Scientist: We start with a 65-residue minibinder against an isopenicillin N synthase-like Fe(2+) 2OG dioxygenase domain-containing protein from Amborella trichopoda.

Target: MVLGKGWHADISALTLLAQIQPSGLEIRGQDNEWIKAKSIPHSFTIQIGDLMEGYTNGLYKSVENRVVVSGKKEMYSVALAFVSAIEATVQPLPDLVNEQNPAKYEPFNYGNFYRVRRLSNCVKLASENDIVTIHTFKKPTTPAPTAAATVAA

Starting binder: EDVEAWFDEELGEWMVYLSPEMRRLHDESERLLNGGASDMRVEVLLIDHSSPFPIEIPLRLAPPR

Predicted complex (target, then binder):
Amino acid sequence: MVLGKGWHADISALTLLAQIQPSGLEIRGQDNEWIKAKSIPHSFTIQIGDLMEGYTNGLYKSVENRVVVSGKKEMYSVALAFVSAIEATVQPLPDLVNEQNPAKYEPFNYGNFYRVRRLSNCVKLASENDIVTIHTFKKPTTPAPTAAATVAA
Amino acid sequence: EDVEAWFDEELGEWMVYLSPEMRRLHDESERLLNGGASDMRVEVLLIDHSSPFPIEIPLRLAPPR
Repeated sequence: MVLGKGWHADISALTLLAQIQPSGLEIRGQDNEWIKAKSIPHSFTIQIGDLMEGYTNGLYKSVENRVVVSGKKEMYSVALAFVSAIEATVQPLPDLVNEQNPAKYEPFNYGNFYRVRRLSNCVKLASENDIVTIHTFKKPTTPAPTAAATVAA
Repeated sequence: EDVEAWFDEELGEWMVYLSPEMRRLHDESERLLNGGASDMRVEVLLIDHSSPFPIEIPLRLAPPR
């Protein structure tokens, strides 16, 4: 691939973003369309990341985001990222798992997830499929018709 | 608004002065996370969007001015 990917999902559970140079942030919506985030002075943009999706058993979905760089302008942000300890095991919280809502994600180690994600970004892998995300740990979805109907109802 | 980041060659680390609002948020978040039975923590990051691949650089808080 000639170009690296222009978007990503955050590793964190939550990212509170304060832009040093405003503008350009876009978030991928449910229909795969990019939505321009409004830049409001003296505000924070709050983004849900991969850890939140993992801990909440998919109740909150990690969102893909990107910054569209206008011309030759440098774009920087300062963020507060809420993350786990390096040794933490990330898995759906027990209070969110039951017979009607079984665990949808395999447990994984946060420190390892972080290192692998960083390596993916630095090595400039050949495709987006080589980037490890929360979906790497999602259990295969082969819903029984009854289970799917119950979730939709 | 009053956020300033730089590389400190003596420490070998990236440093930051957070705005008062960000500093309060960081400090409050740390107190809540450290006071609970949580393995969550707060990181401060500089995110460089200048390349096609966002680069995240951990920042160390400088003492208040």

How does it sit?

Colleague: Its third strand, residues 41 to 48, pairs with a target strand through backbone hydrogen bonds to S77, A79, A81 and V83. Its first helix covers the target's hydrophobic L16, F44, L80 and F82. All structures and outcomes here are computed, with no laboratory measurement. Each candidate modifies the template, meaning the best design so far.

Scientist: Is E21I/P52N enhancing, neutral or detrimental for affinity?

Colleague: Neutral, by prediction. I21 in the helix gains contact with target F44, but neighboring helix contacts lapse. Loop position 52 only grazes the target either way.

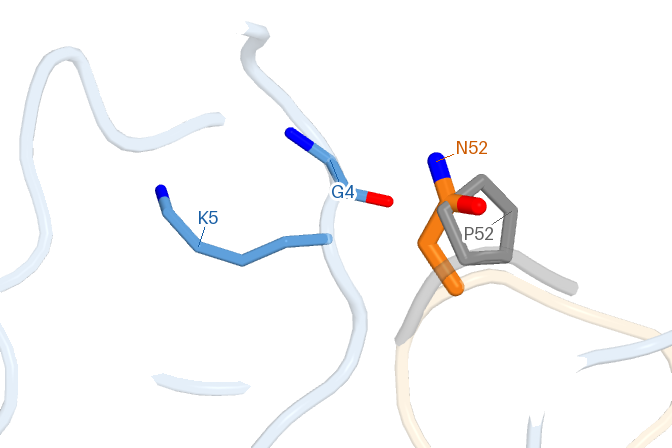
P52N near target G4 and K5, with the old side chain gray, the new orange and target residues blue. In every panel, a dashed line is a polar contact in that particular model; the text goes by what most predictions agree on, which may be fewer bonds.

Scientist: If built, would R24A/L25I beat the template?

Colleague: It is predicted to, and becomes the template. Position 24 has no steady target contact, while I25 meets target L16, F44 and L80 as leucine did. The contacts leave the gain unexplained.

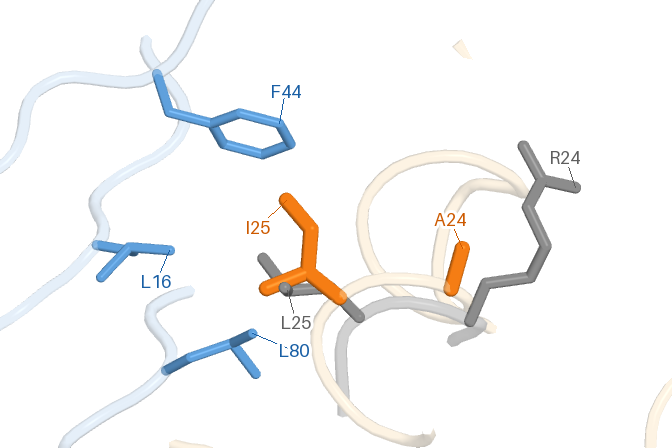
R24A/L25I with target L16, F44 and L80.

Scientist: Does I25A/F53H reduce binding?

Colleague: Yes, predicted binding falls. A25 keeps target F44 but loses L16 and L80, while loop residue 53 trades target N121 for K5. Alanine may cover the hydrophobic patch too thinly, though either substitution could be responsible.

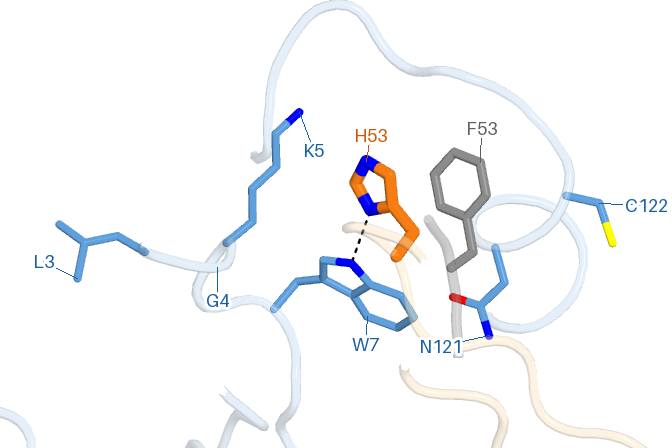
F53H near target K5 and N121.

Scientist: How would you classify E1T/P54H?

Colleague: As neutral in the model. The binder's first residue still has no steady partner, and histidine rests against target H8 as the loop proline did.

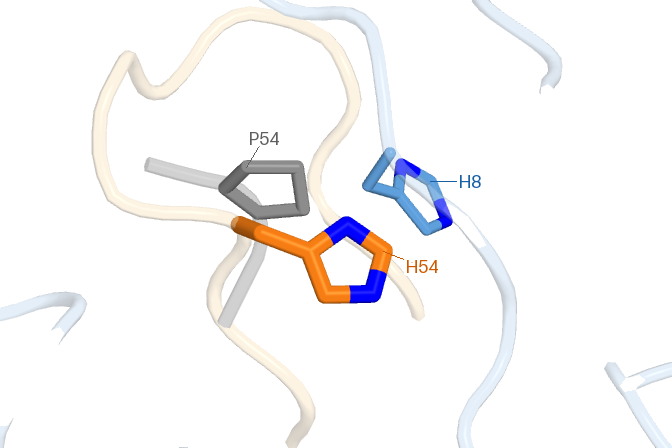
P54H beside target H8.

Scientist: Would V42F/L59Y outdo the template?

Colleague: Probably not; they are predicted to be even. On the strand, F42 retains target L80 and F82, while loop residue 59 leaves target V78. The helix loses some packing, perhaps offset by new contacts from binder V3 and W14.

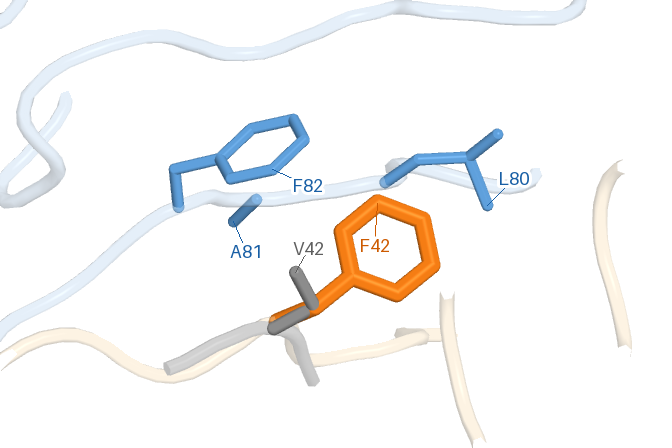
V42F with target L80, A81 and F82.

Scientist: Does R41H/S50D weaken binding?

Colleague: No, predicted binding holds. H41 loses a hydrogen bond to target S84 but preserves backbone pairing with V83, which needs no particular side chain. In the loop, D50 hydrogen-bonds to target M75's backbone.

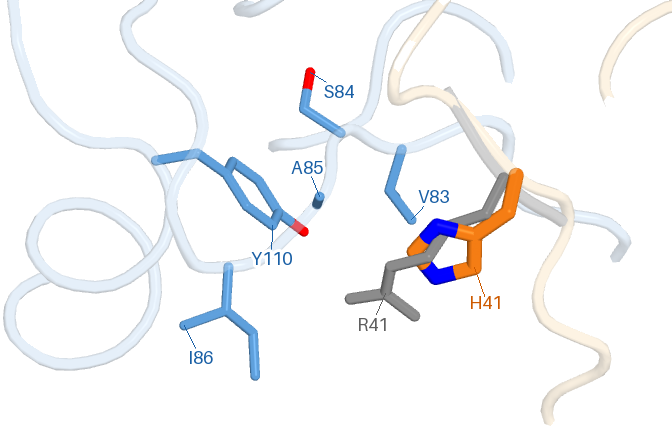
R41H near target V83, S84 and A85.

Scientist: Is H26I/E43W enhancing, neutral or detrimental?

Colleague: Detrimental, by prediction. Previously, helix residue H26 touched target L80, and strand residue E43 paired with target A81 and touched V83. This candidate cannot be placed reliably, so its contacts and the cause are uncertain.

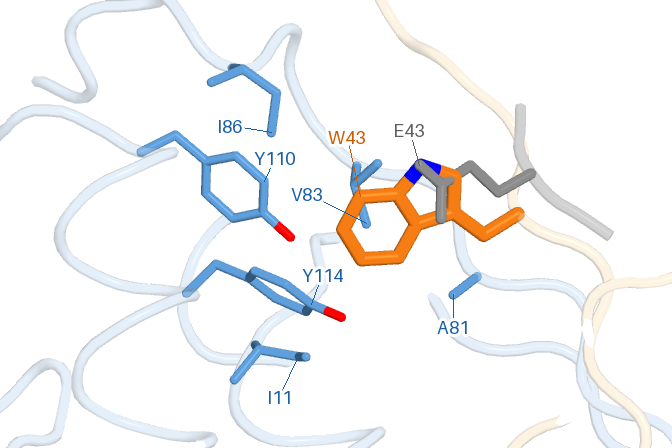
E43W with target A81, V83 and Y114.

Scientist: Would V42M/F53Q bind better than the template?

Colleague: Probably not; a tie is expected. M42 stays on target F82 but leaves L80, and Q53 keeps target N121, a contact that apparently needs no aromatic ring.

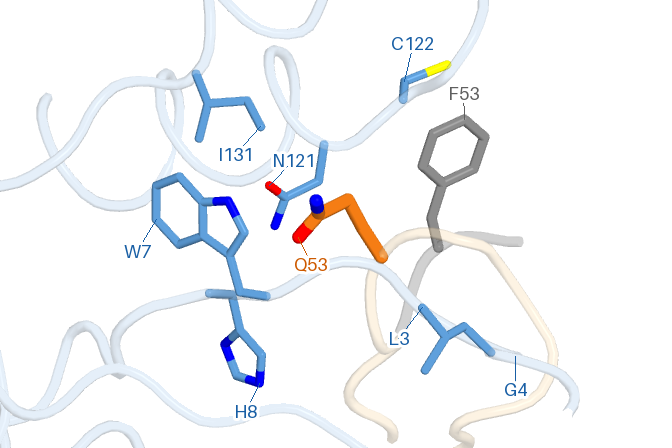
F53Q near target W7, N121 and C122.

Scientist: Does H49L/F53D reduce binding?

Colleague: Yes, in the prediction. Just past the strand, L49 keeps backbone pairing with target M75 but loses Y76 and the hydrogen bond to S77, which leucine's side chain cannot make. D53 also leaves target N121, so either substitution may contribute.

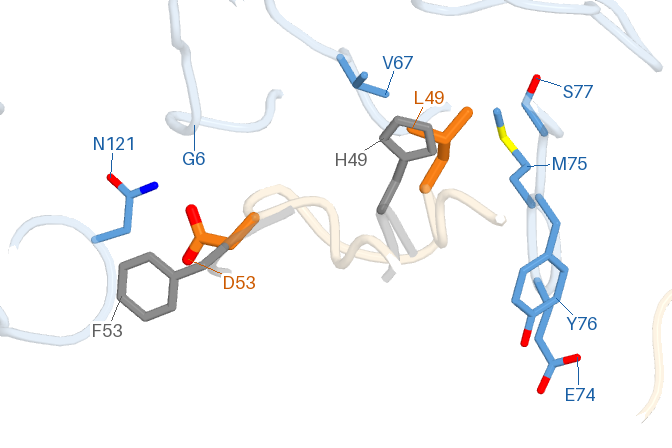
H49L/F53D with target M75, Y76, S77 and N121.

Scientist: How would you classify Y17R/L33Y?

Colleague: As strongly enhancing in the model, making it the new template. Position 17, on the second strand, has no steady target contact before or after, and helix position 33 goes from brushing target F82 to brushing A85. Elsewhere, binder D2, V3 and W14 gain target H42, A18 and Y76 respectively, while some contacts lapse. The benefit may be indirect, and neither substitution can be credited alone.

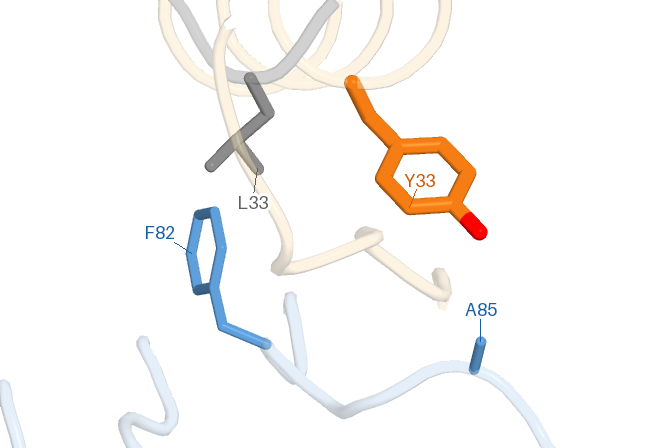
L33Y near target F82 and A85.

Scientist: If built, would F53M/E56H beat this template?

Colleague: Probably not; they are computed to be level. Residue 53 shifts from target K124 to N121, and loop residue 56 loses its salt bridge to target R118, suggesting that this charge pair is dispensable.

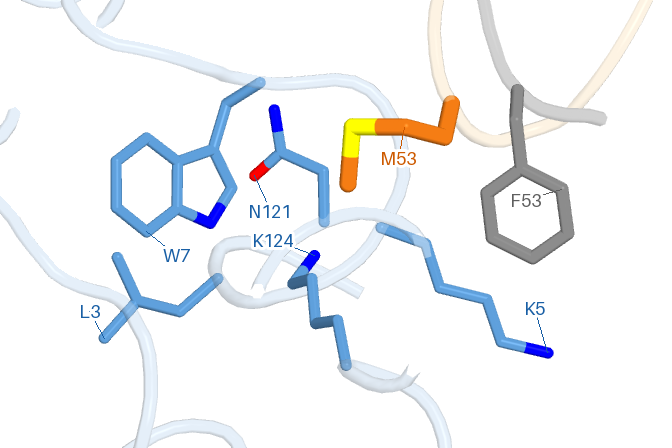
F53M near target N121 and K124.

Scientist: Does D39W/S50N weaken binding?

Colleague: Yes, it is expected to. W39 only skims target V83, so its large ring finds little to cover, and neighboring binder M40 loses target F82. N50 gains a hydrogen bond to target M75's backbone, apparently without compensating.

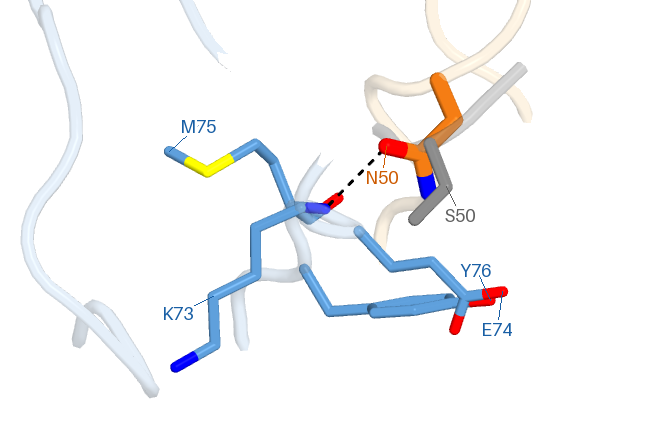
S50N beside target E74 and M75.

Scientist: Is D2S/D48L enhancing, neutral or detrimental?

Colleague: Severely detrimental, by prediction. S2 loses the hydrogen bond and packing with target H42. L48 only grazes target Y76, against which aspartate sat, and binder W14 loses that ring too. Either site could account for the drop.

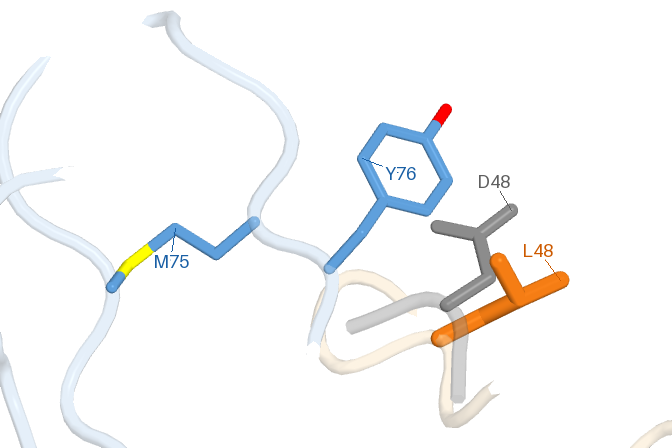
D48L beside target M75 and Y76.

Scientist: Would V42I/D48E outdo the template?

Colleague: Probably not; predicted binding is similar. Both substitutions conserve chemistry and packing: I42 on target L80 and F82, E48 on target Y76. The longer acid does approach the like-charged target E74.

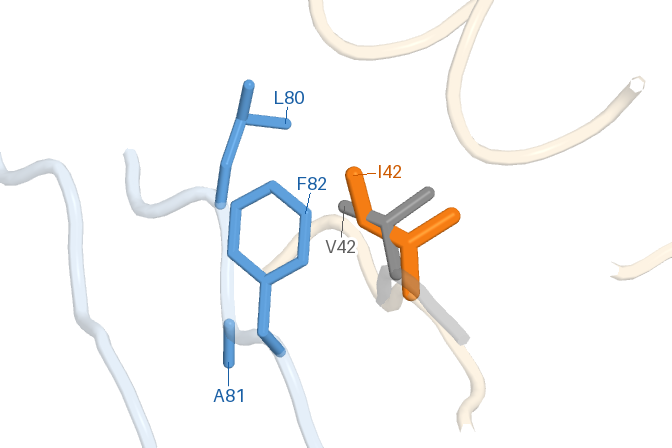
V42I with target L80, A81 and F82.

Scientist: Does E43Q/L46A reduce binding?

Colleague: Yes, predicted binding drops sharply. Q43 retains glutamate's contacts, whereas strand residue 46 loses target Y76, as does binder W14. Removing leucine's hydrophobic bulk from that ring is the likelier cause, though no candidate isolates it.

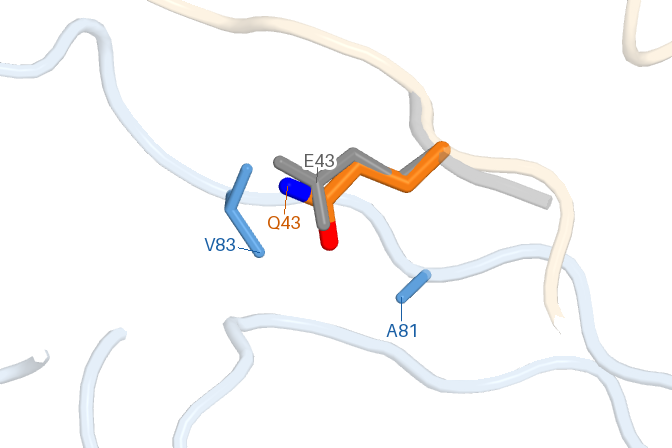
E43Q beside target A81 and V83.

Scientist: How would you classify Y33R/V42A?

Colleague: As neutral in the model. R33 gives up a glancing contact with target A85, and A42 keeps target F82 while losing L80. Tyrosine at 33 thus seems inessential.

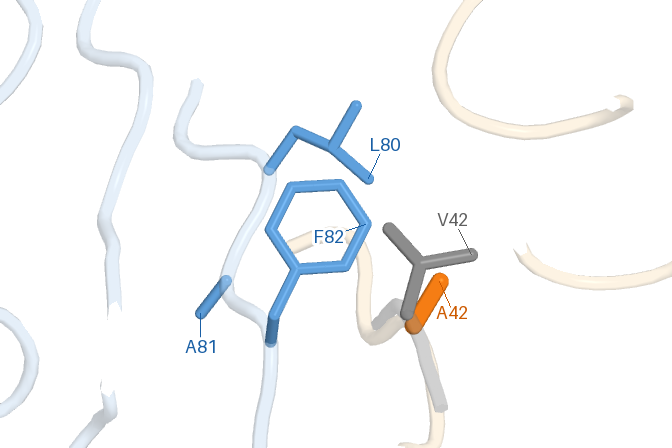
V42A with target L80, A81 and F82.

Scientist: If built, would H26I/V42Y beat the template?

Colleague: Probably not; it is predicted to fall far short. Both original residues touch target L80, but the new arrangement is too uncertain to interpret. H26I appears in both candidates that lack a reliable placement, which casts suspicion on it without proving anything.

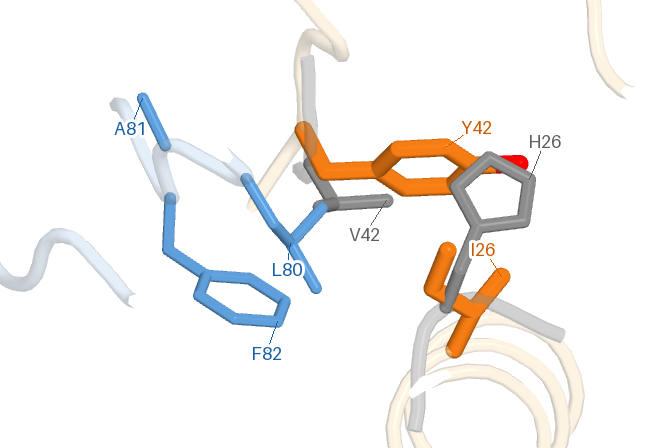
H26I/V42Y with target L80, A81 and F82.

Scientist: Does E43R/H49N weaken binding?

Colleague: Yes, by prediction. R43 keeps its contacts and adds a hydrogen bond to target Y114. N49 preserves the bond to target S77 but loses Y76, as L49 did. Histidine's ring may therefore matter, although the charge reversal at 43 could also contribute.

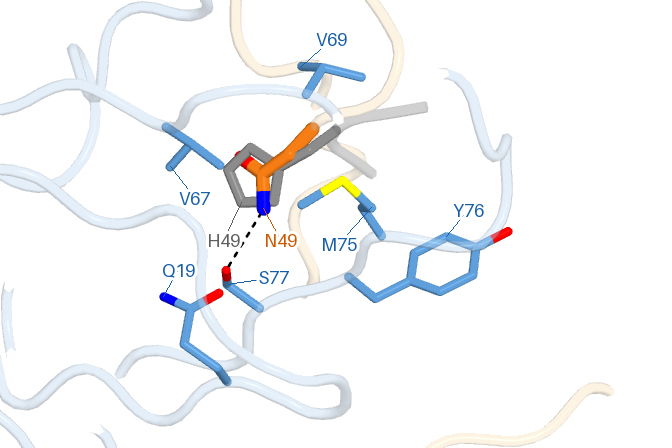
H49N near target V67, M75, Y76 and S77.

Scientist: Is E1M/I55R enhancing, neutral or detrimental?

Colleague: Enhancing in the model, so it is carried forward. E1 only brushed target H42, and M1, I55 and R55 make no lasting target contact. The contacts do not explain this gain.

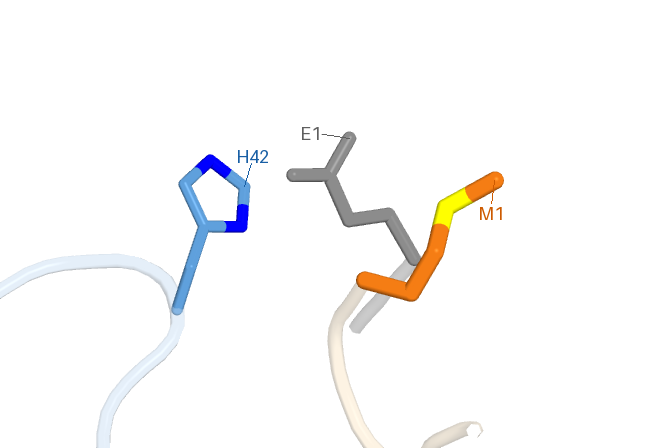
E1M near target H42.

Scientist: Which design comes out best overall?

Colleague: The one carrying E1M/Y17R/R24A/L25I/L33Y/I55R, predicted to bind far better than the start, with a confidently modelled interface.

Final binder: MDVEAWFDEELGEWMVRLSPEMRAIHDESERLYNGGASDMRVEVLLIDHSSPFPREIPLRLAPPR

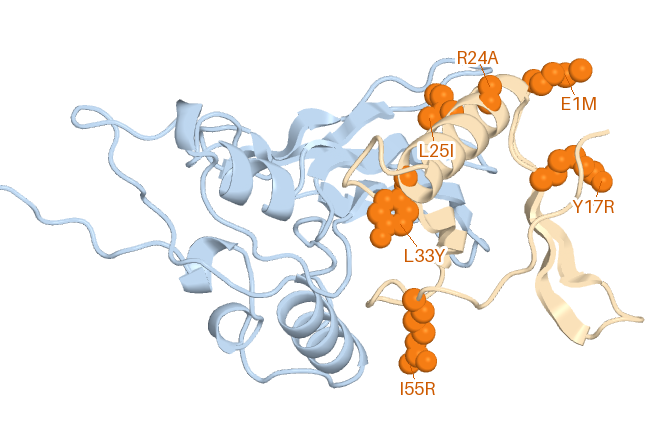
The final complex, with the target pale blue, the binder pale orange and side chains that differ from the start as orange spheres.

Scientist: What does this target want from a binder?

Colleague: The predictions favor a strand whose backbone pairs with the target through binder positions 41, 43, 45 and 47, extended by 49. Around target Y76, they favor binder W14, a substantial hydrophobic side chain such as leucine at 46, aspartate or glutamate at 48, and histidine at 49 for both packing and hydrogen bonding. Binder M22, I25 and H26 cover the patch around target L80, while binder D2 offers target H42 a hydrogen-bonding partner.

Binder position 42 accepts nonpolar side chains from alanine to phenylalanine, and the salt bridge from 56 appears optional. The predictions argue against shrinking 25 or 46 to alanine, putting isoleucine at 26, or giving up contact with target Y76. These remain inferences from paired substitutions, and the predicted gains come mostly from positions with little direct contact, so residues outside the interface deserve attention too.